Shaping a minibinder for a ThsB TIR-like domain

The binder covers a patch of helices and loops where aromatic side chains lie among polar and charged ones. This surface belongs to the target, a Thoeris protein ThsB TIR-like domain-containing protein from an unclassified Rhodococcus.

Target sequence: MTKTRVFVSFDYDYDLDLKNFLIGQSKNAGSPFEISDWSIKTASPGWKEEARRRIRASDVVAVICGTNTNTASGVAYELSLAQQEGINYFLLWGRSGQTCRKPSSAKTTDQIYRWTWDNLKALIGGSR

Starting binder: DEYYSEEELFEKMQKAKSAFSKAVKKKDKEEAERIIKNFNFGDTEEGKFYYSGFKYTFEEIFQ

Co-folded model of the target and the binder:
Amino acid sequence: MTKTRVFVSFDYDYDLDLKNFLIGQSKNAGSPFEISDWSIKTASPGWKEEARRRIRASDVVAVICGTNTNTASGVAYELSLAQQEGINYFLLWGRSGQTCRKPSSAKTTDQIYRWTWDNLKALIGGSR
Amino acid sequence: DEYYSEEELFEKMQKAKSAFSKAVKKKDKEEAERIIKNFNFGDTEEGKFYYSGFKYTFEEIFQ
């Protein structure tokens, strides 16, 4: 089984429900991707090195954009790691009908994609 | 009738997801459960993936 490994970056303070939703989608038997549910663990000394290790082990980074993501320094750091390490990433519009924000490390050209099954398949499969 | 365009299905799923998020924030287990039970997820791949997202989130928050 060759599921794509996805690292999920999200605003722990506001968007835990969205991370859980994506993990739930990944657990469906037909899912082409897998997510490790370690991100619930509290930050500790060395969390940046742990994040780097996990991102390096991932095929793609999924960034969940909620209403406060522009202030989430952990998300900004994790996205900058993906950029530095050359790991593909994409941004998801997390909350329909609300203004969702990019992490501060996002490029001006980074688009926030609608959270649809077709988009997830394309983005995770490397189509962009 | 049960046939929805992909855009109509997306709109319905996003409305349900938004209502579910509000119920979760209020710790309203009954409302969250009602939303899951009353939403028609259909037999499509997308419907099944949304159902899995709702169910996992419900169990993580309320168990």

The 63-residue binder meets the target with its first and third helices. All structures and binding outcomes here are computational estimates, and none has been measured. Each variant is built on the current lead, initially the starting binder, and compared with it.

What do Q14E and E60K do together? Binder Q14, in helix 1, rests against target S96, and binder E60, in helix 3, against target N20. Predicted affinity rises, and this variant becomes the current lead. Both new side chains keep the same partners. The altered charges may suit the surface better, but neither change can be credited alone.

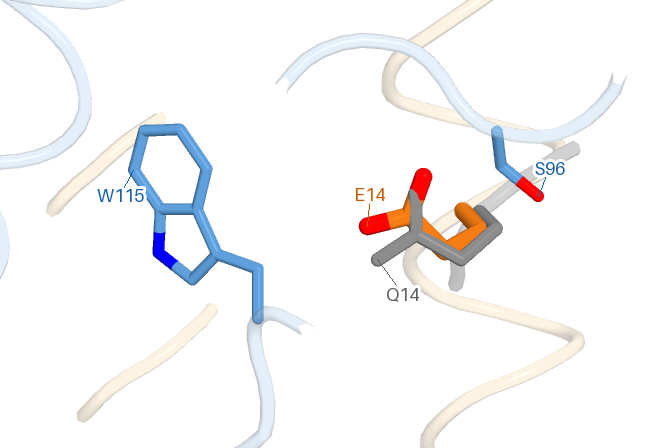
Q14E beside target S96 and W115, with the old side chain gray, the new one orange and target residues blue. These views use one predicted model apiece and draw its polar contacts as dashes; the description keeps to bonds found in a majority of the models.

How do M13E and G53S fare? Binder M13 has no stable target contact, while G53, in helix 3, grazes target N20, F21, G24 and Q25. The variant is predicted to bind far worse. E13 also lacks a partner, whereas S53 presses on target F21 and hydrogen-bonds to the backbone of F21 and Q25. Even serine may crowd this close approach, though M13E could contribute.

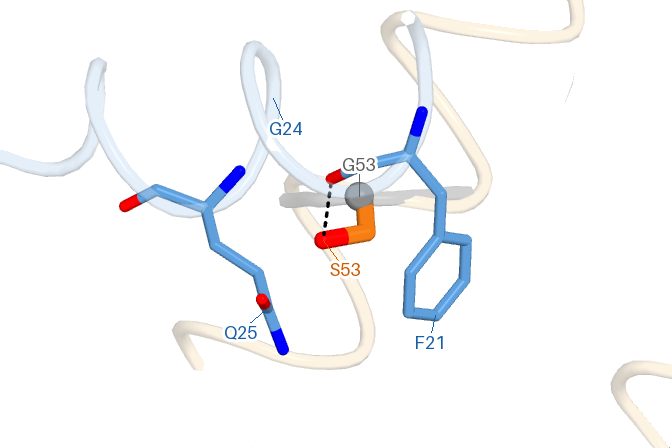
G53S with target F21, G24 and Q25.

What about F54M, where the binder's ring in helix 3 lies against target F21? Predicted affinity holds about level, and the current lead stays. Methionine touches the same target ring, suggesting that this contact does not require an aromatic partner.

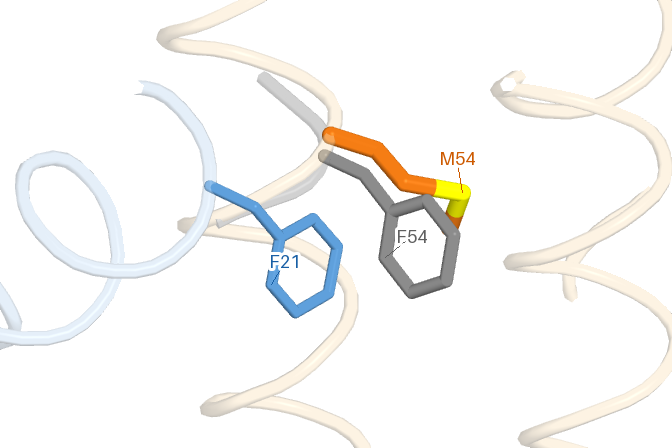
F54M beside target F21.

What follows from K17Y and F49E? Binder K17 touches target F21 and hydrogen-bonds to the G94 backbone, while binder F49 contacts target Q25, F33, W117 and L120. The pair underperforms in silico. Y17 lies against target L18 and F21 and trades the G94 bond for one to D17, and E49 meets target N28 and W117. The lost backbone bond or the acid beside tryptophan could be responsible.

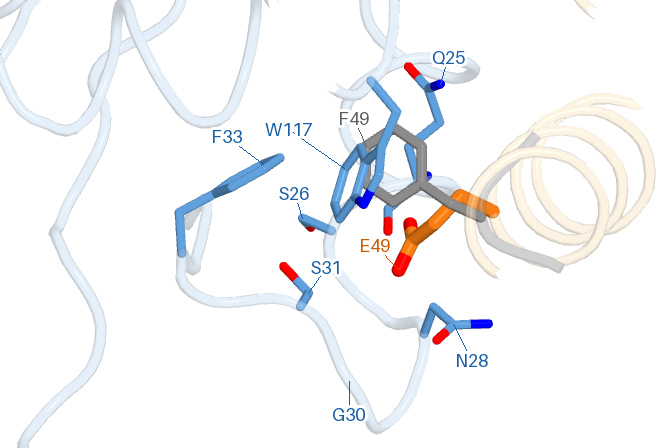
F49E among target Q25, N28, F33 and W117.

How does the binder respond to E7Y and K17R? In helix 1, E7 forms a salt bridge with target R114, and K17 reaches target F21 and G94. The predicted effect is roughly neutral, so neither change is kept. Y7 has no lasting contact, while R17 retains lysine's partners and adds target W115. A loss and a gain may cancel, or both may be minor.

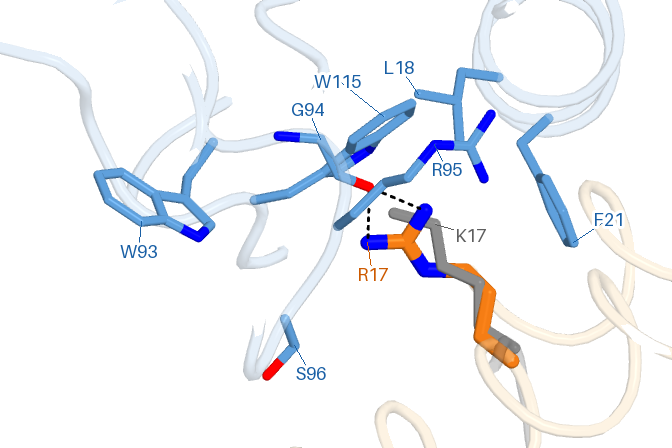
K17R near target F21, G94 and W115.

What happens with K17V, a lone change to the lysine that contacts target F21 and G94? Predicted affinity falls. Valine still touches F21, but its side chain cannot hydrogen-bond to the G94 backbone, and binder Y50 loses its packing against target W117. Together with the tyrosine and arginine variants, this suggests that a long, positive side chain suits the position.

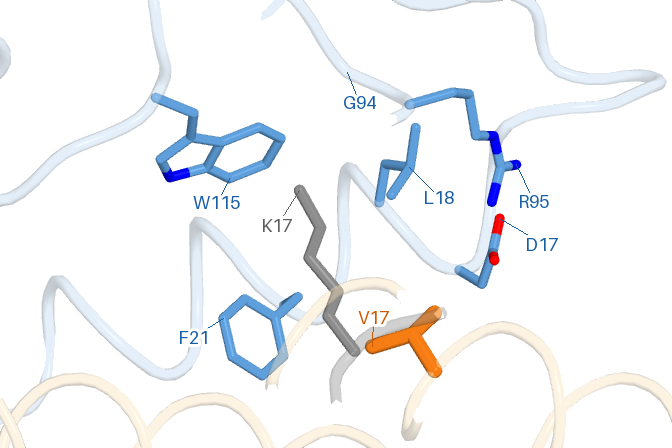
K17V near target D17, F21, G94 and W115.

What comes of E6N and F54L? Binder E6 sits near the like charge of target D118, and binder F54 leans on target F21. The variant is predicted to bind about as well as the current lead, which stays. N6 has no regular partner, and L54 maintains the F21 contact. The repulsion seems to cost little, and another hydrophobic residue appears adequate at binder position 54.

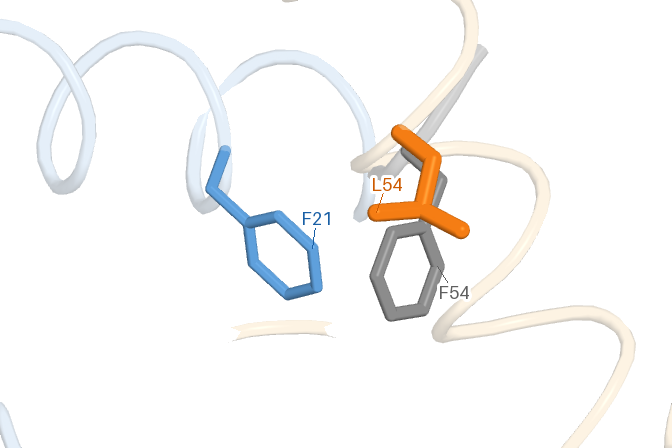
F54L next to target F21.

How do F10L and G53M play out? Binder F10, in helix 1, covers target R114, W115 and T116, while G53 skims the target helix around F21. The predicted effect is strongly negative. L10 only brushes target R114, M53 pushes against target F21 and Q25, and binder K17 and Y50 lose hydrogen bonds to the target backbone. Methionine plausibly wedges the helices apart, although this pair does not isolate it.

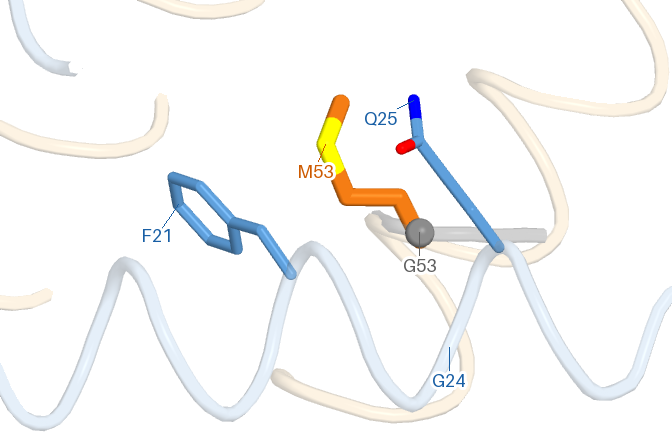
G53M with target F21, G24 and Q25.

What does F49A do? The binder's ring, in helix 3, contacts target Q25, F33, W117 and L120. Predicted affinity rises sharply, making this variant the current lead. A49 touches only W117. Elsewhere, binder K25 gains a salt bridge to target D17 and binder E45 settles against target W117, while binder K17 and Y50 lose their bonds to the target backbone. A small, uncharged residue may let the helix seat better, though the contacts alone do not explain so large a gain.

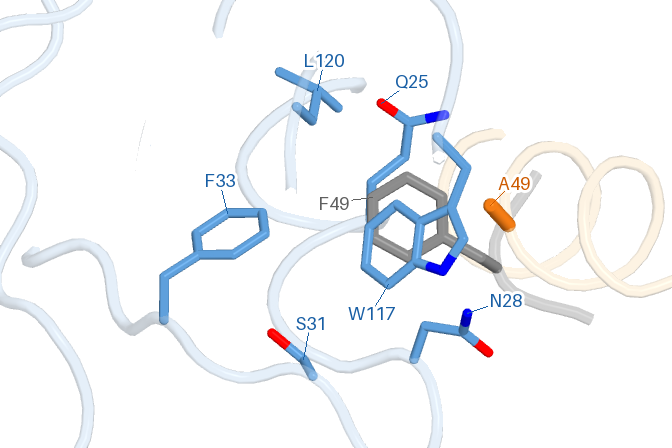
F49A among target Q25, F33, W117 and L120.

What about Y50I, next door, where the binder's tyrosine rests on target F21? This variant underperforms the current lead in silico. Isoleucine scarcely reaches target F21 and Q25, and binder K25 loses its salt bridge. A shorter, branched side chain probably cannot fill the ring's place.

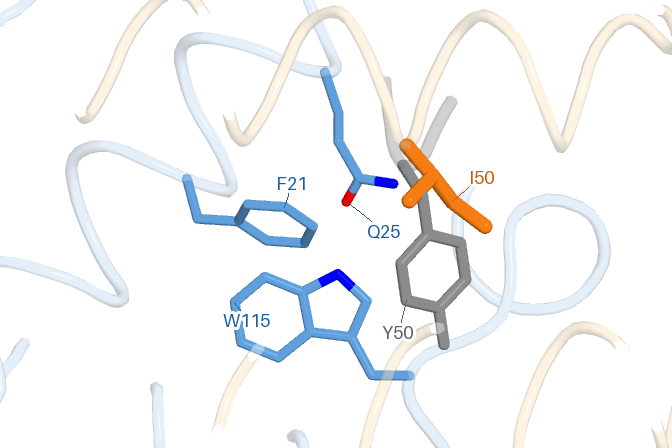
Y50I with target F21, Q25 and W115.

What results from K25A and G53L? Binder K25 bonds to the target's Y14 backbone and pairs with D17, close to the positive R95. Binder G53 lightly touches target F21, G24 and Q25. Predicted affinity falls steeply. A25 gives up lysine's contacts, L53 presses on target F21 and Q25, and binder Y50 parts from F21. Both crowding and lost polar bonds may contribute.

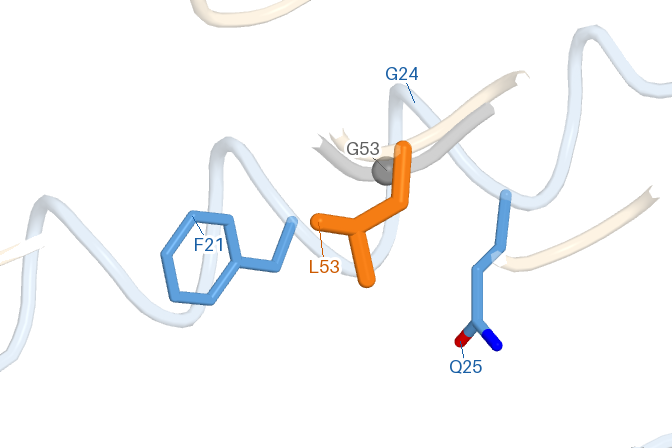
G53L with target F21, G24 and Q25.

How do K25R and K60D compare with the current lead? These binder lysines form salt bridges with target D17 and D37, respectively. The variant is predicted to bind worse. R25 loses the bonds to target Y14 and D17 but remains near R95. D60 hydrogen-bonds to target N20 while facing the negative D37. Each site is left with repulsion and no salt bridge, a likely cost.

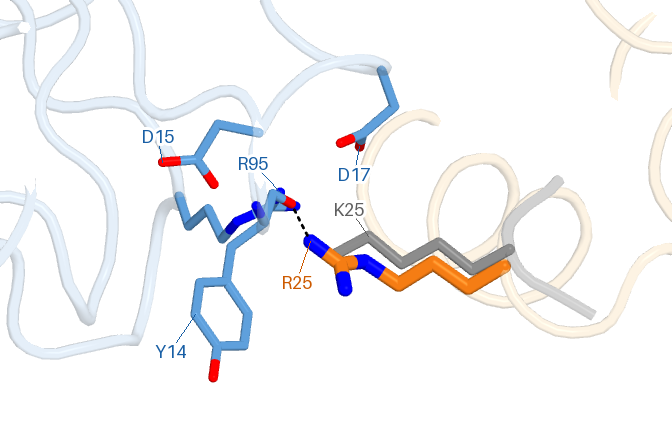
K25R near target Y14, D15, D17 and R95.

What happens with G53Y and Y56I? Binder G53 lies close to the target helix, while Y56 spreads over target N20, I23, G24 and K27 and hydrogen-bonds to D37. The pair underperforms badly in silico. The binder cannot be placed reliably, so there are no new contacts to interpret. A ring at position 53 may not fit, and isoleucine lacks tyrosine's reach and hydroxyl.

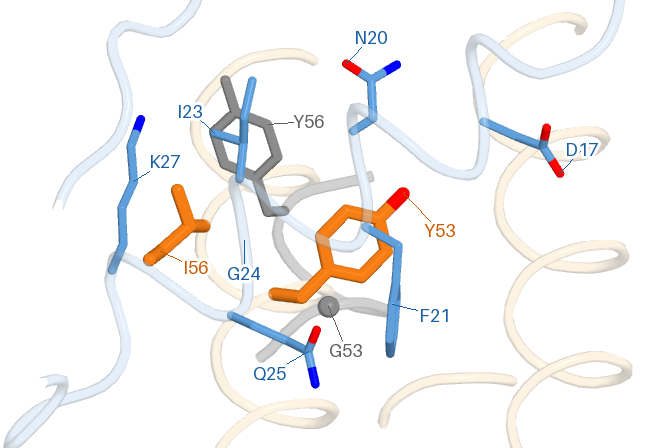
Y56I and G53Y with target N20, F21, I23, G24, Q25 and K27.

What is the effect of E14K and G53V? Binder E14 rests on target S96, and G53 grazes target F21, G24 and Q25. The variant is predicted to bind far worse. Again, no dependable arrangement emerges. The charge reversal may matter, but every variant replacing this glycine shows a large predicted loss, which points to a lack of room.

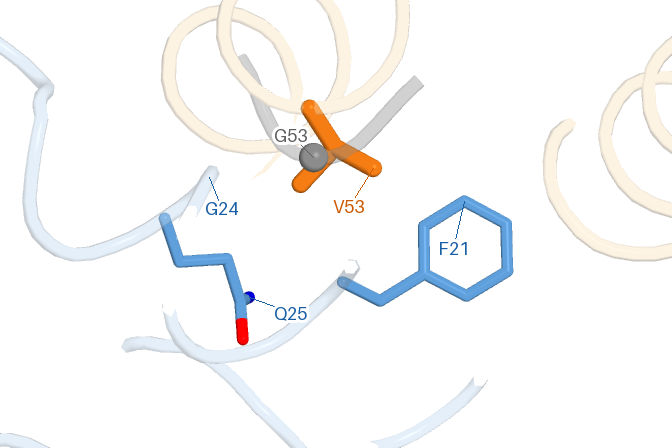
G53V with target F21, G24 and Q25.

What does S52A do, given that this binder serine in helix 3 touches and hydrogen-bonds to target N28? Predicted affinity is essentially unchanged, and the current lead stays. Alanine keeps the contact without the bond, which may be worth little because water can satisfy the same groups.

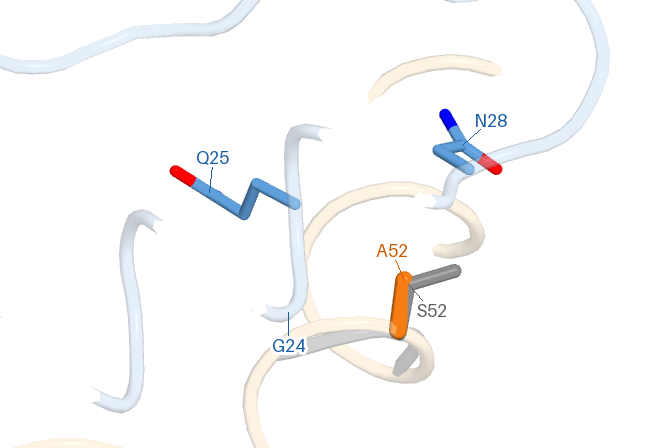
S52A near target G24, Q25 and N28.

How do F10L and K29R fare together? Binder F10 lies against target R114 and T116, while K29, in helix 2, has no consistent target contact. The variant outperforms the current lead in silico and replaces it. L10 keeps both partners, and R29 has none. Binder E14 gains a salt bridge to target R114 and binder K17 regains its bond to target G94, though binder K25 loses its bridge to target D17. Leucine may let helix 1 shift favorably, but its effect is not separated from that of K29R.

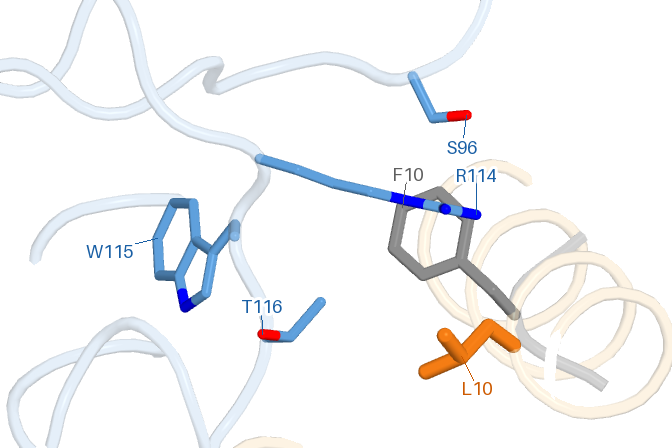
F10L with target S96, R114, W115 and T116.

This last variant is the best overall. It carries F10L, Q14E, K29R, F49A and E60K, has a confidently modelled interface, and is predicted to bind far better than the starting binder.

Final binder: DEYYSEEELLEKMEKAKSAFSKAVKKKDREEAERIIKNFNFGDTEEGKAYYSGFKYTFEKIFQ

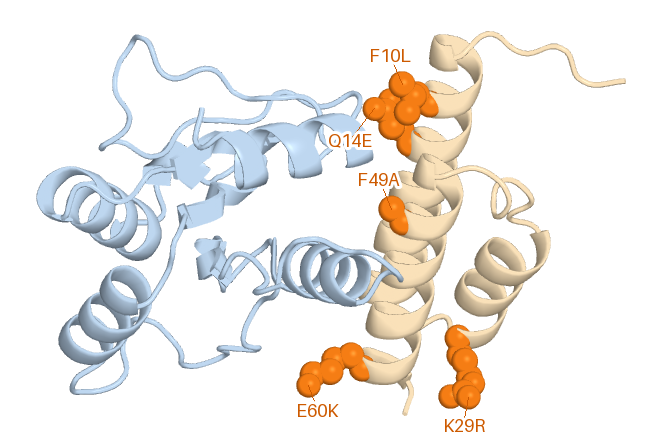
The final complex, with the target pale blue, the binder pale orange and side chains that differ from the start as orange spheres.

The predictions favor a binder whose third helix fits closely, with alanine at 49 against target W117 and glycine at 53 facing target F21, G24 and Q25. Alanine's benefit is isolated, whereas the case for glycine rests on consistent results from paired changes. Around target F21, they favor tyrosine at binder position 50 and accept phenylalanine, methionine or leucine at 54. Binder Y56 supplies broad contact, though it is never tested alone, and the hydroxyl at 52 appears dispensable.

On helix 1, the favored design has leucine at 10, glutamate at 14 near target R114, and a long, positive residue at 17 reaching target G94. Binder lysines at 25 and 60 suit the surroundings of target D17 and D37. The predictions argue against any side chain at binder position 53, a bulky ring or probably an acid at 49, short branched residues at 17 or 50, and probably a negative charge at 60.